Target, an amidohydrolase family protein from Actinomycetes: MGKRGPVEDATATLQLLKADVPRRFPNITFHIAHLGGDLPFLSQRIEDNYTDWDAFSASPNAQLRQMFFDAANFHEPSLRLAAETFGAEQIMAGSDHPYFQDEHYVRAFDYVRSAKLPQHEIEAILRGNAQKLLGI

Starting minibinder: GRRPVRVVRVDAVRDPDRLIATVTITQRGDDADPPPVISPDDILALFEAIRRAFGDRPMLFTLRVRRR

Computed backbone of the complex, before any changes:
């Protein structure tokens, strides 16, 4: 149900890395929905095995740490894992949908405000990271 | 083989220094057959089409996949 969307986001992100898109398109900064789906959970297994899989030109995790992620997953333990895995500076609060439904927008920010993270990381995820990236 | 990829939503905001775009990929599946995983070739073709349409200006792209 909810996990199918994040799994598909994670799969598409890995396929993007397999296609070598970040190297081929250096003008693009990538933002991945739903905290990157399963990627924070799977990151260590992927990193330990990617050379044996012969599917990636470079470390998947090194590339993922240069990407950005929305926090529209609404699950606080997953937010903490993503912050630990990719860095809190790579995460931005926001809704699941770019055309924004008011209920989902409020929920996306409230769960970040109540997260068990250092206050400076909460503030970065709520506002600071997007200000640096988008100039807003 | 190659599977169709349908872009359901494009939301673009022009910013003085770059394009900001959200691209939602929707992949159609048949109820009788499970929908295929989008391939690396399909993704590369998508980004090559974006480059043709928008050039090499700095861009922020949101990647999101939906299935029916």
């Amino acid at each position: 149900m909810g996990k199918r969307g994040p799994v598909e986001d994670a799969t598409a992100t890995l396929q993007l890395l397999k296609a070598d898109v970040p190297r081929r398109f250096p003008n693009i900064t990538f933002h991945i929905a739903h905290l990157g789906g399963d990627l924070p959970f799977l990151s260590q297994r992927i990193e330990d095995n990617y050379t044996d899989w012969d599917a990636f030109s470079a470390s998947p995790n090194a590339q993922l740490r240069q990407m950005f992620f929305d926090a529209a997953n609404f699950h606080e333990p997953s937010l903490r894992l993503a912050a630990e895995t990719f860095g809190a500076e790579q995460i931005m609060a926001g809704s699941d949908h770019p055309y924004f439904q008011d209920e989902h927008y409020v929920r996306a920010f409230d769960y970040v405000r109540s997260a068990k993270l250092p206050q400076h990381e909460i503030e970065a995820i709520l506002r600071g990271n997007a200000q640096k990236l988008l100039g807003i | 083989g190659r599977r169709p990829v349908r872009v359901v939503r494009v939301d673009a905001v022009r910013d003085p220094d770059r394009l900001i775009a959200t691209v939602t990929i929707t992949q159609r599946g048949d109820d009788a057959d499970p929908p295929p995983v989008i391939s690396p070739d399909d993704i590369l073709a998508l980004f090559e089409a974006i480059r043709r349409a928008f050039g090499d200006r700095p861009m922020l792209f949101t990647l999101r996949v939906r299935r029916r």

The site includes a target strand (I28 to I32) and a helical stretch (E8 to R24). The binder's third strand pairs with that strand, while its helix lies against L16, V21 and F25. Every structure and binding effect described here is computed, not measured. Edited residues belong to the binder, and the partners they touch belong to the target.

## Variant 1

R18 hydrogen-bonds to L133's backbone, L60 rests on T29 and L133, and F61 touches I28 while pairing with T29 and H31. What do R18→L, L60→Y and F61→S do?

The variant ranks far worse, with no reliable placement. Losing a hydrogen-bond donor and shrinking a hydrophobic side chain could both contribute.

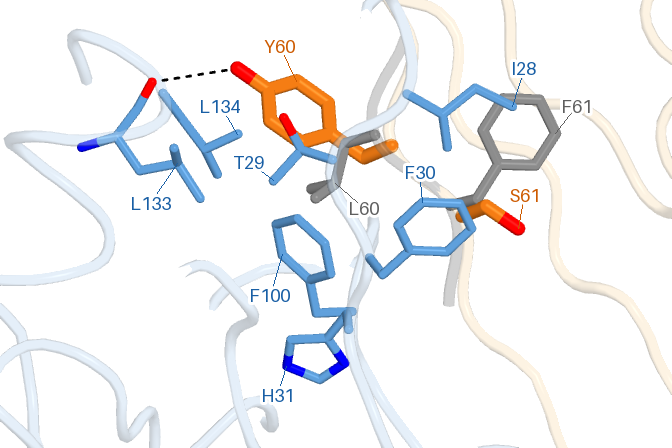
L60→Y and F61→S near target I28, T29 and L133, with old side chains gray, new ones orange and target residues blue. Each close-up shows one of several predicted models, with close polar atoms joined by dashes; the text goes by what most predictions agree on, which may be fewer bonds.

## Variant 2

R51 touches F25 and bonds to R24's backbone, R57's backbone bonds to N27, and F61 meets I28. How do R51→A, R57→K and F61→W fare?

Predicted binding is much weaker, and the pose is uncertain. Alanine cannot supply arginine's hydrogen bond, and tryptophan may crowd the strand.

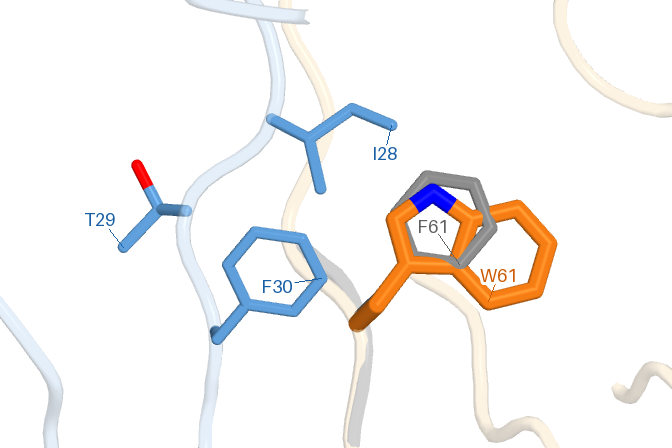
F61→W beside target I28, T29 and F30.

## Variant 3

F61 contacts I28, and L63 contacts A12 and I32. What follows from F61→Y and L63→Q?

This ranks worse. Y61 adds F30 and Q63 hydrogen-bonds to T13, while binder R67 nears the like-charged target R4. Burying polar groups may cost more than the new bond repays.

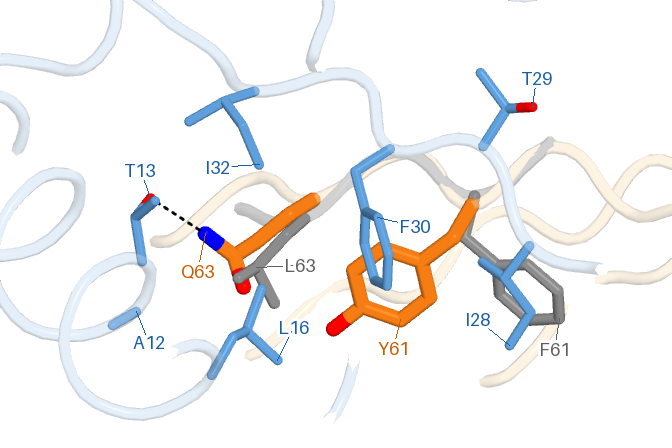
L63→Q and F61→Y near target A12, T13, I28 and I32.

## Variant 4

G55 grazes N27, R57 bonds to it through the backbone, and F61 lies on I28. What about G55→Y, R57→N and F61→L?

Binding is far less likely, by the model, which finds no dependable arrangement. The loop may need glycine's flexibility, though no edit is isolated.

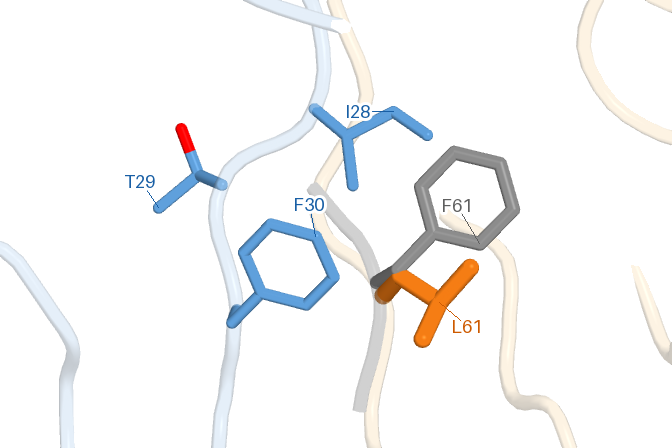
F61→L beside target I28, T29 and F30.

## Variant 5

F47 nestles among L16, V21, F25, I28 and F30, with R57 at N27 and F61 at I28. How do F47→S, R57→F and F61→V compare?

Predicted binding is weaker. S47 retains only V21 and F25, and binder L63 loses A12, I32 and its backbone bond to A33. V61 reaches F30, but serine probably leaves the hydrophobic patch underfilled.

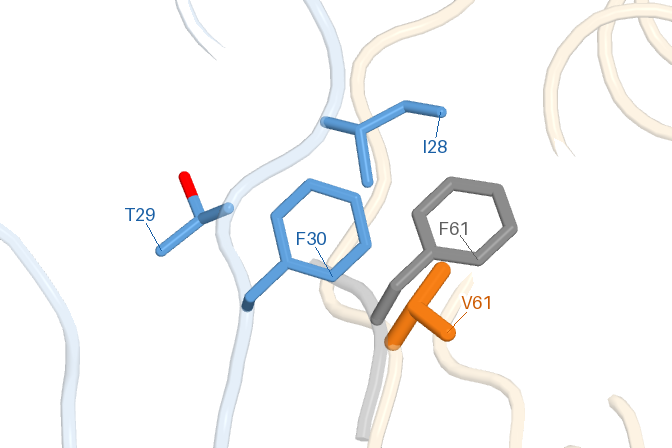
F61→V beside target I28, T29 and F30.

## Variant 6

I38 touches A12 and makes a backbone bond to Q15, while R66 has no steady partner. Do I38→V and R66→G matter?

The ranking barely moves. V38 gives up A12 but keeps the bond, so that packing seems dispensable here.

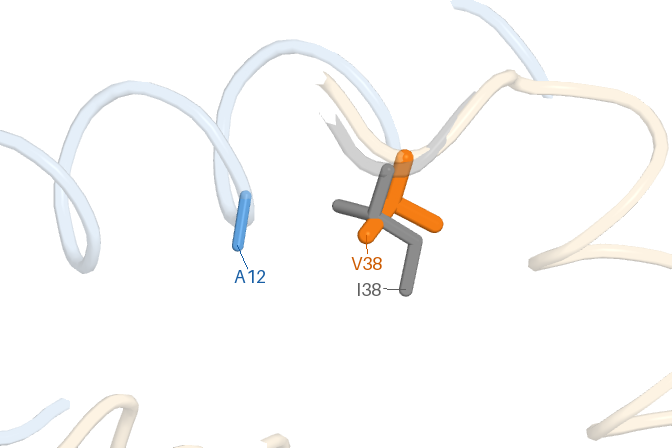
I38→V beside target A12.

## Variant 7

E48 skims F25, and L63 lies against A12 and I32. What comes of E48→K and L63→V?

Predicted binding is about the same. K48 still skims F25, V63 loses A12, and binder T62 stops packing on H31. The preserved strand pairing and I32 contact apparently suffice.

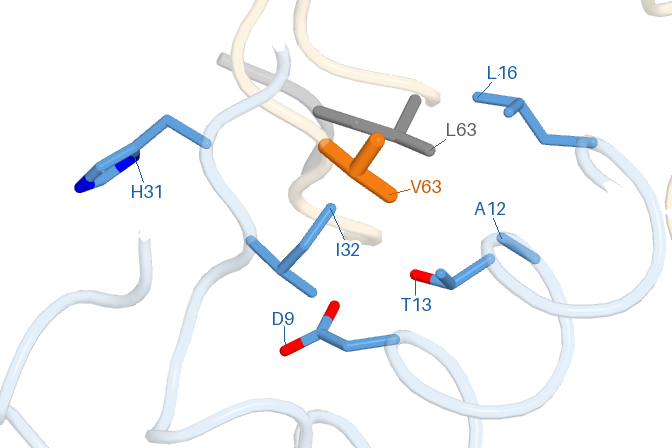
L63→V near target A12, H31 and I32.

## Variant 8

I43 sits on Q15 and L16, and R67 forms a salt bridge with E8. What happens with I43→L and R67→K?

The variant ranks level with the start. L43 keeps both partners, while K67 has no steady contact, suggesting the salt bridge contributes little.

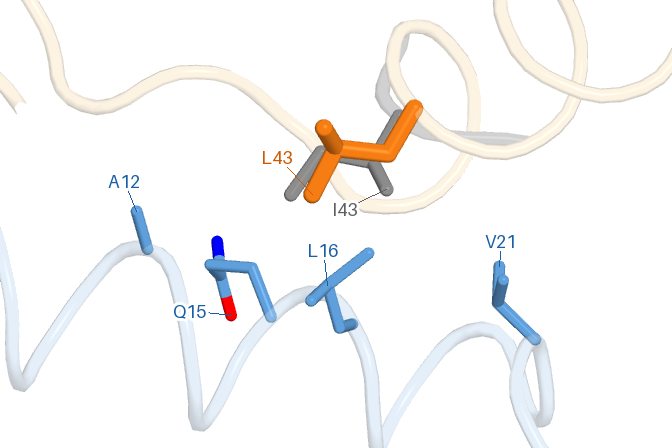
I43→L near target Q15 and L16.

## Variant 9

I43 covers Q15 and L16, D56 brushes N27, and L60 meets T29 and L133. Where do I43→V, D56→E and L60→K leave the design?

It ranks far worse and cannot be placed with confidence. Lysine may put a charge where a nonpolar surface is needed, and valine offers less packing.

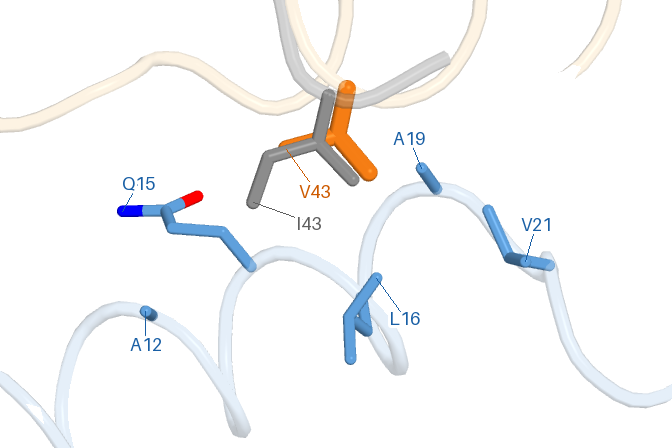
I43→V near target Q15 and L16.

## Variant 10

E48 hardly reaches F25, and F61 leans on I28. What is the effect of E48→R and F61→L?

Predicted binding is stronger, and both edits pass into the current lead. L61 keeps I28 and the strand pairing, while R48 sits near the like-charged R24, so the contacts do not explain the gain. Leucine may fit more comfortably, which would point to the loop edits as variant 4's problem.

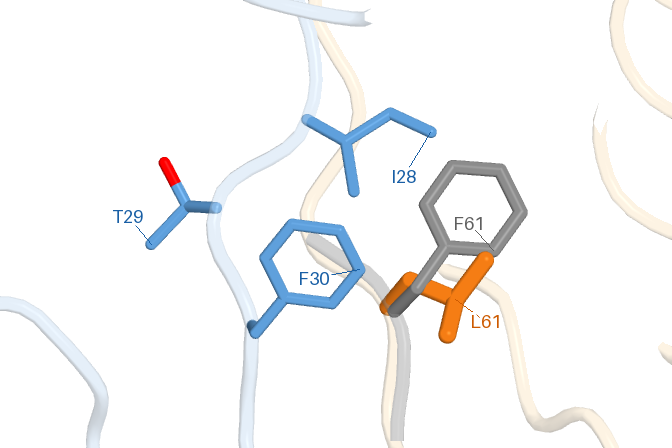
F61→L beside target I28, T29 and F30.

## Variant 11

R48 lies near R24, and L63 touches A12 and I32. Do R48→M and L63→M shift the prediction?

It stays level with the current lead. M48 packs against F25, M63 adds T13 and L16, and binder R64 forms a salt bridge with D96, although binder L61 loses I28. Arginine at 48 appears replaceable.

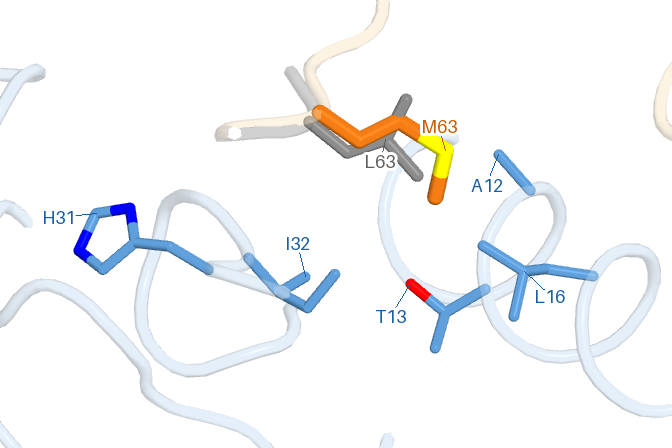
L63→M near target A12, T13, L16 and I32.

## Variant 12

I38's backbone bonds to Q15, while M59 and L61 pair with the target strand and touch I28. How do I38→V, M59→L and L61→F rank?

They rank far worse. V38 and L59 keep their contacts, but F61 trades I28 for F30. Binder R51 switches its bond from R24 to P26, and binder R57 loses N27. Despite some new helix packing, the returning ring, alongside L59, may displace the binder.

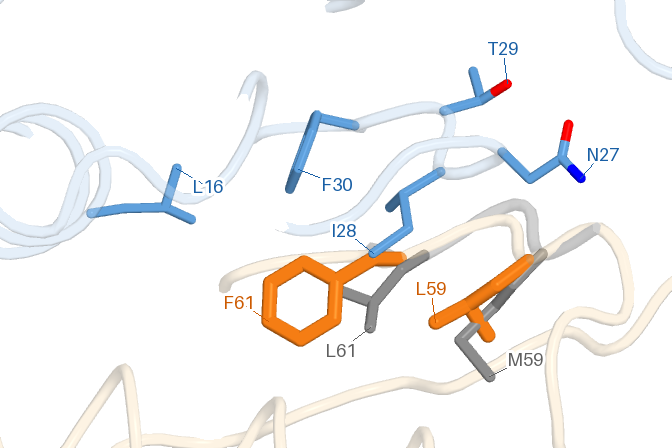
L61→F and M59→L near target N27, I28 and F30.

## Variant 13

P40 rests on Q15, K18 and A19, and F47 fills the patch around L16 and F25. What do P40→S and F47→N bring?

Predicted binding is much weaker, with no trustworthy pose. Small polar side chains probably cannot replace this hydrophobic packing, consistent with variant 5.

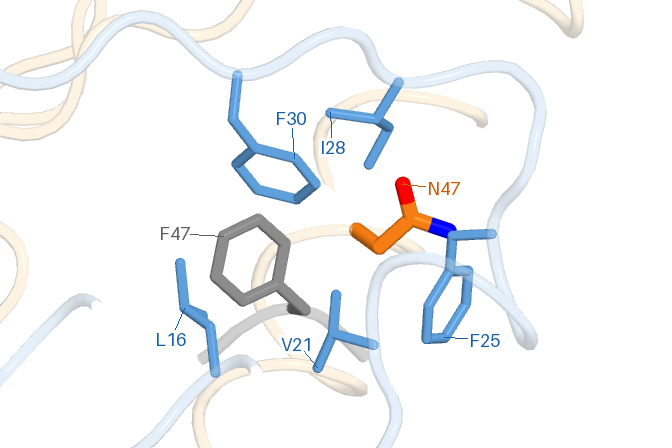
F47→N among target L16, V21, F25, I28 and F30.

## Variant 14

I20 grazes L134, I43 contacts Q15 and L16, and R68 has no lasting partner. What results from I20→L, I43→F and R68→Y?

The ranking is essentially unchanged. L20 reaches Y99 and F43 adds A12, which binder L63 loses. The larger side chain may simply take over a neighbor's packing.

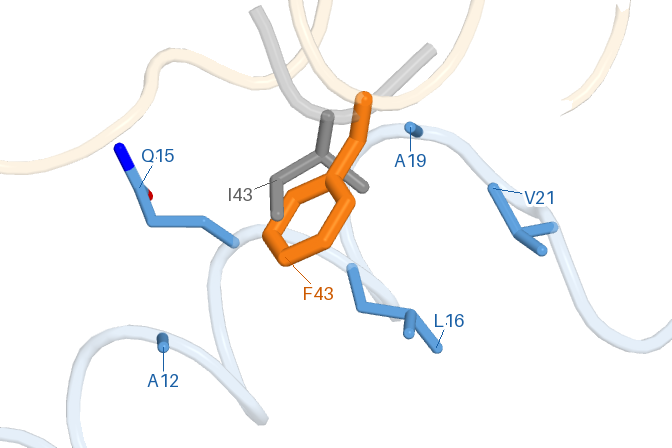
I43→F near target A12, Q15 and L16.

## Variant 15

V13 and D15 have no steady target contacts, and Q27 just brushes E8. What do V13→R, D15→R and Q27→H change?

The variant is more likely to bind, by the model, and all three edits join the current lead. R15 only grazes I136, R13 and H27 have no steady partners, and binder V37 gains target Q15. These contacts explain little, so an effect on the binder's fold or overall charge is possible.

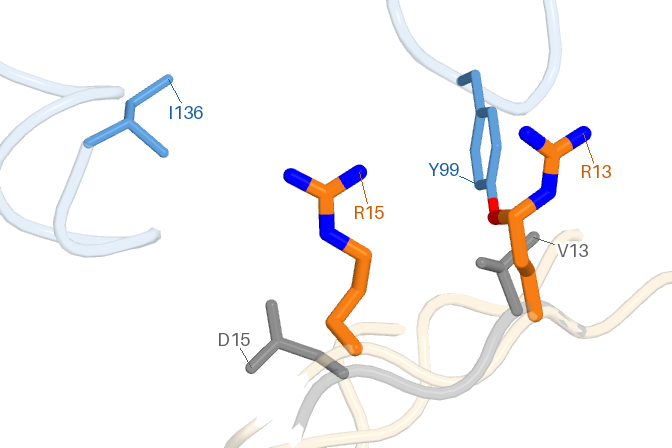
V13→R and D15→R with target Y99 and I136.

## Variant 16

T22 has no regular partner, I43 meets Q15 and L16, and M59 touches I28. How do T22→D, I43→W and M59→I perform?

This ranks worse than the current lead. I59 keeps its contacts and W43 adds A12 and A19, but binder V37 loses Q15 and binder P40 loses Q15 and K18. Tryptophan may push its neighbors away, though D22 could also contribute.

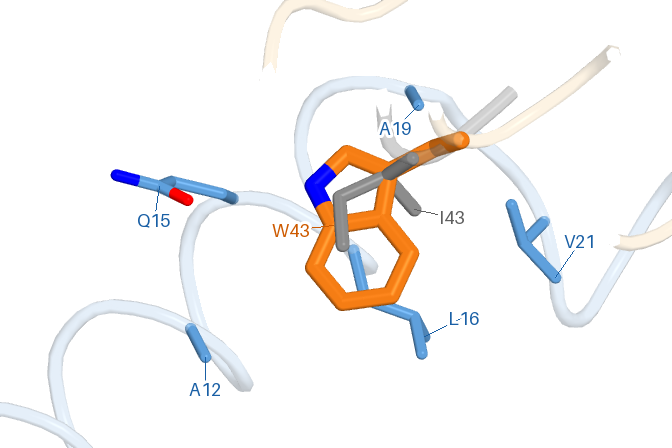
I43→W near target A12, Q15, L16 and A19.

## Variant 17

R18 packs against L133 and bonds to its backbone, while T22 makes no steady contact. What follows R18→L and T22→D?

Predicted binding is weaker. L18 loses L133 and merely skims L134. The missing bond is a plausible cause, but aspartate is also poorly suited to strands, and D22 features in variant 16 too.

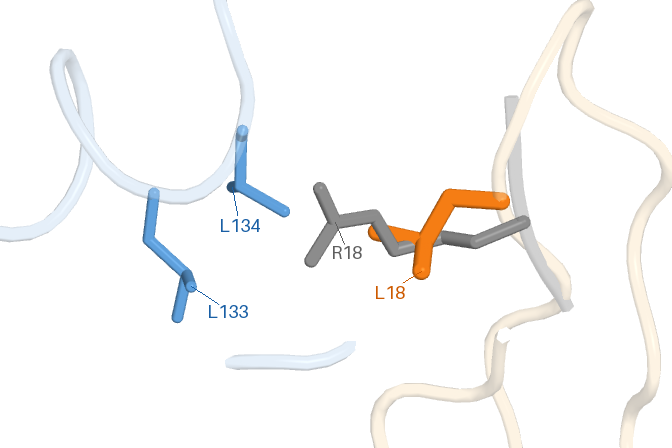
R18→L beside target L133 and L134.

## The final design

Variant 15 is the overall best, carrying V13→R, D15→R, Q27→H, E48→R and F61→L. It ranks far better than the start, with a confidently predicted interface.

Final sequence: GRRPVRVVRVDARRRPDRLIATVTITHRGDDADPPPVISPDDILALFRAIRRAFGDRPMLLTLRVRRR

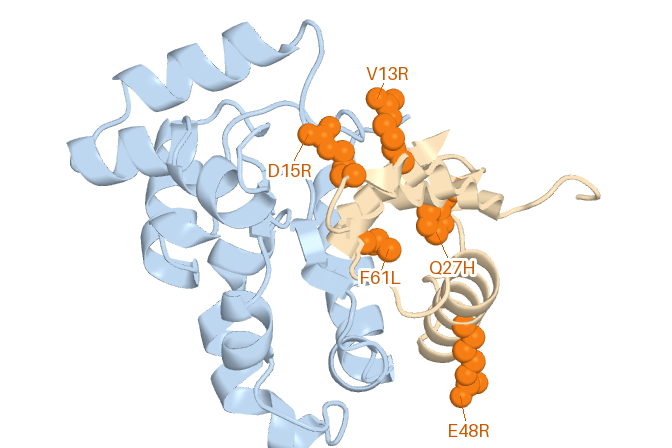
The final complex, with the target pale blue, the binder pale orange and changed side chains as orange spheres.

## What the target wants

The predictions favor a binder strand whose positions 59, 61 and 63 pair with target N27, T29, H31 and A33. Its side chains are best kept nonpolar: methionine at 59, leucine at 60 and 61, and leucine, valine or methionine at 63.

On the binder helix, they favor F47 in the hydrophobic patch, P40 against Q15, K18 and A19, and isoleucine, leucine or phenylalanine at 43. Binder R18 and R51 are worth keeping for their hydrogen bonds to the backbones of target L133 and R24.

Variants rank worse with small polar residues at 47, tryptophan at 43 or 61, lysine or tyrosine at 60, glutamine at 63, or aspartate at 22. Each came with other edits, so these are cautions rather than isolated effects. Extra contacts alone do not ensure stronger predicted binding.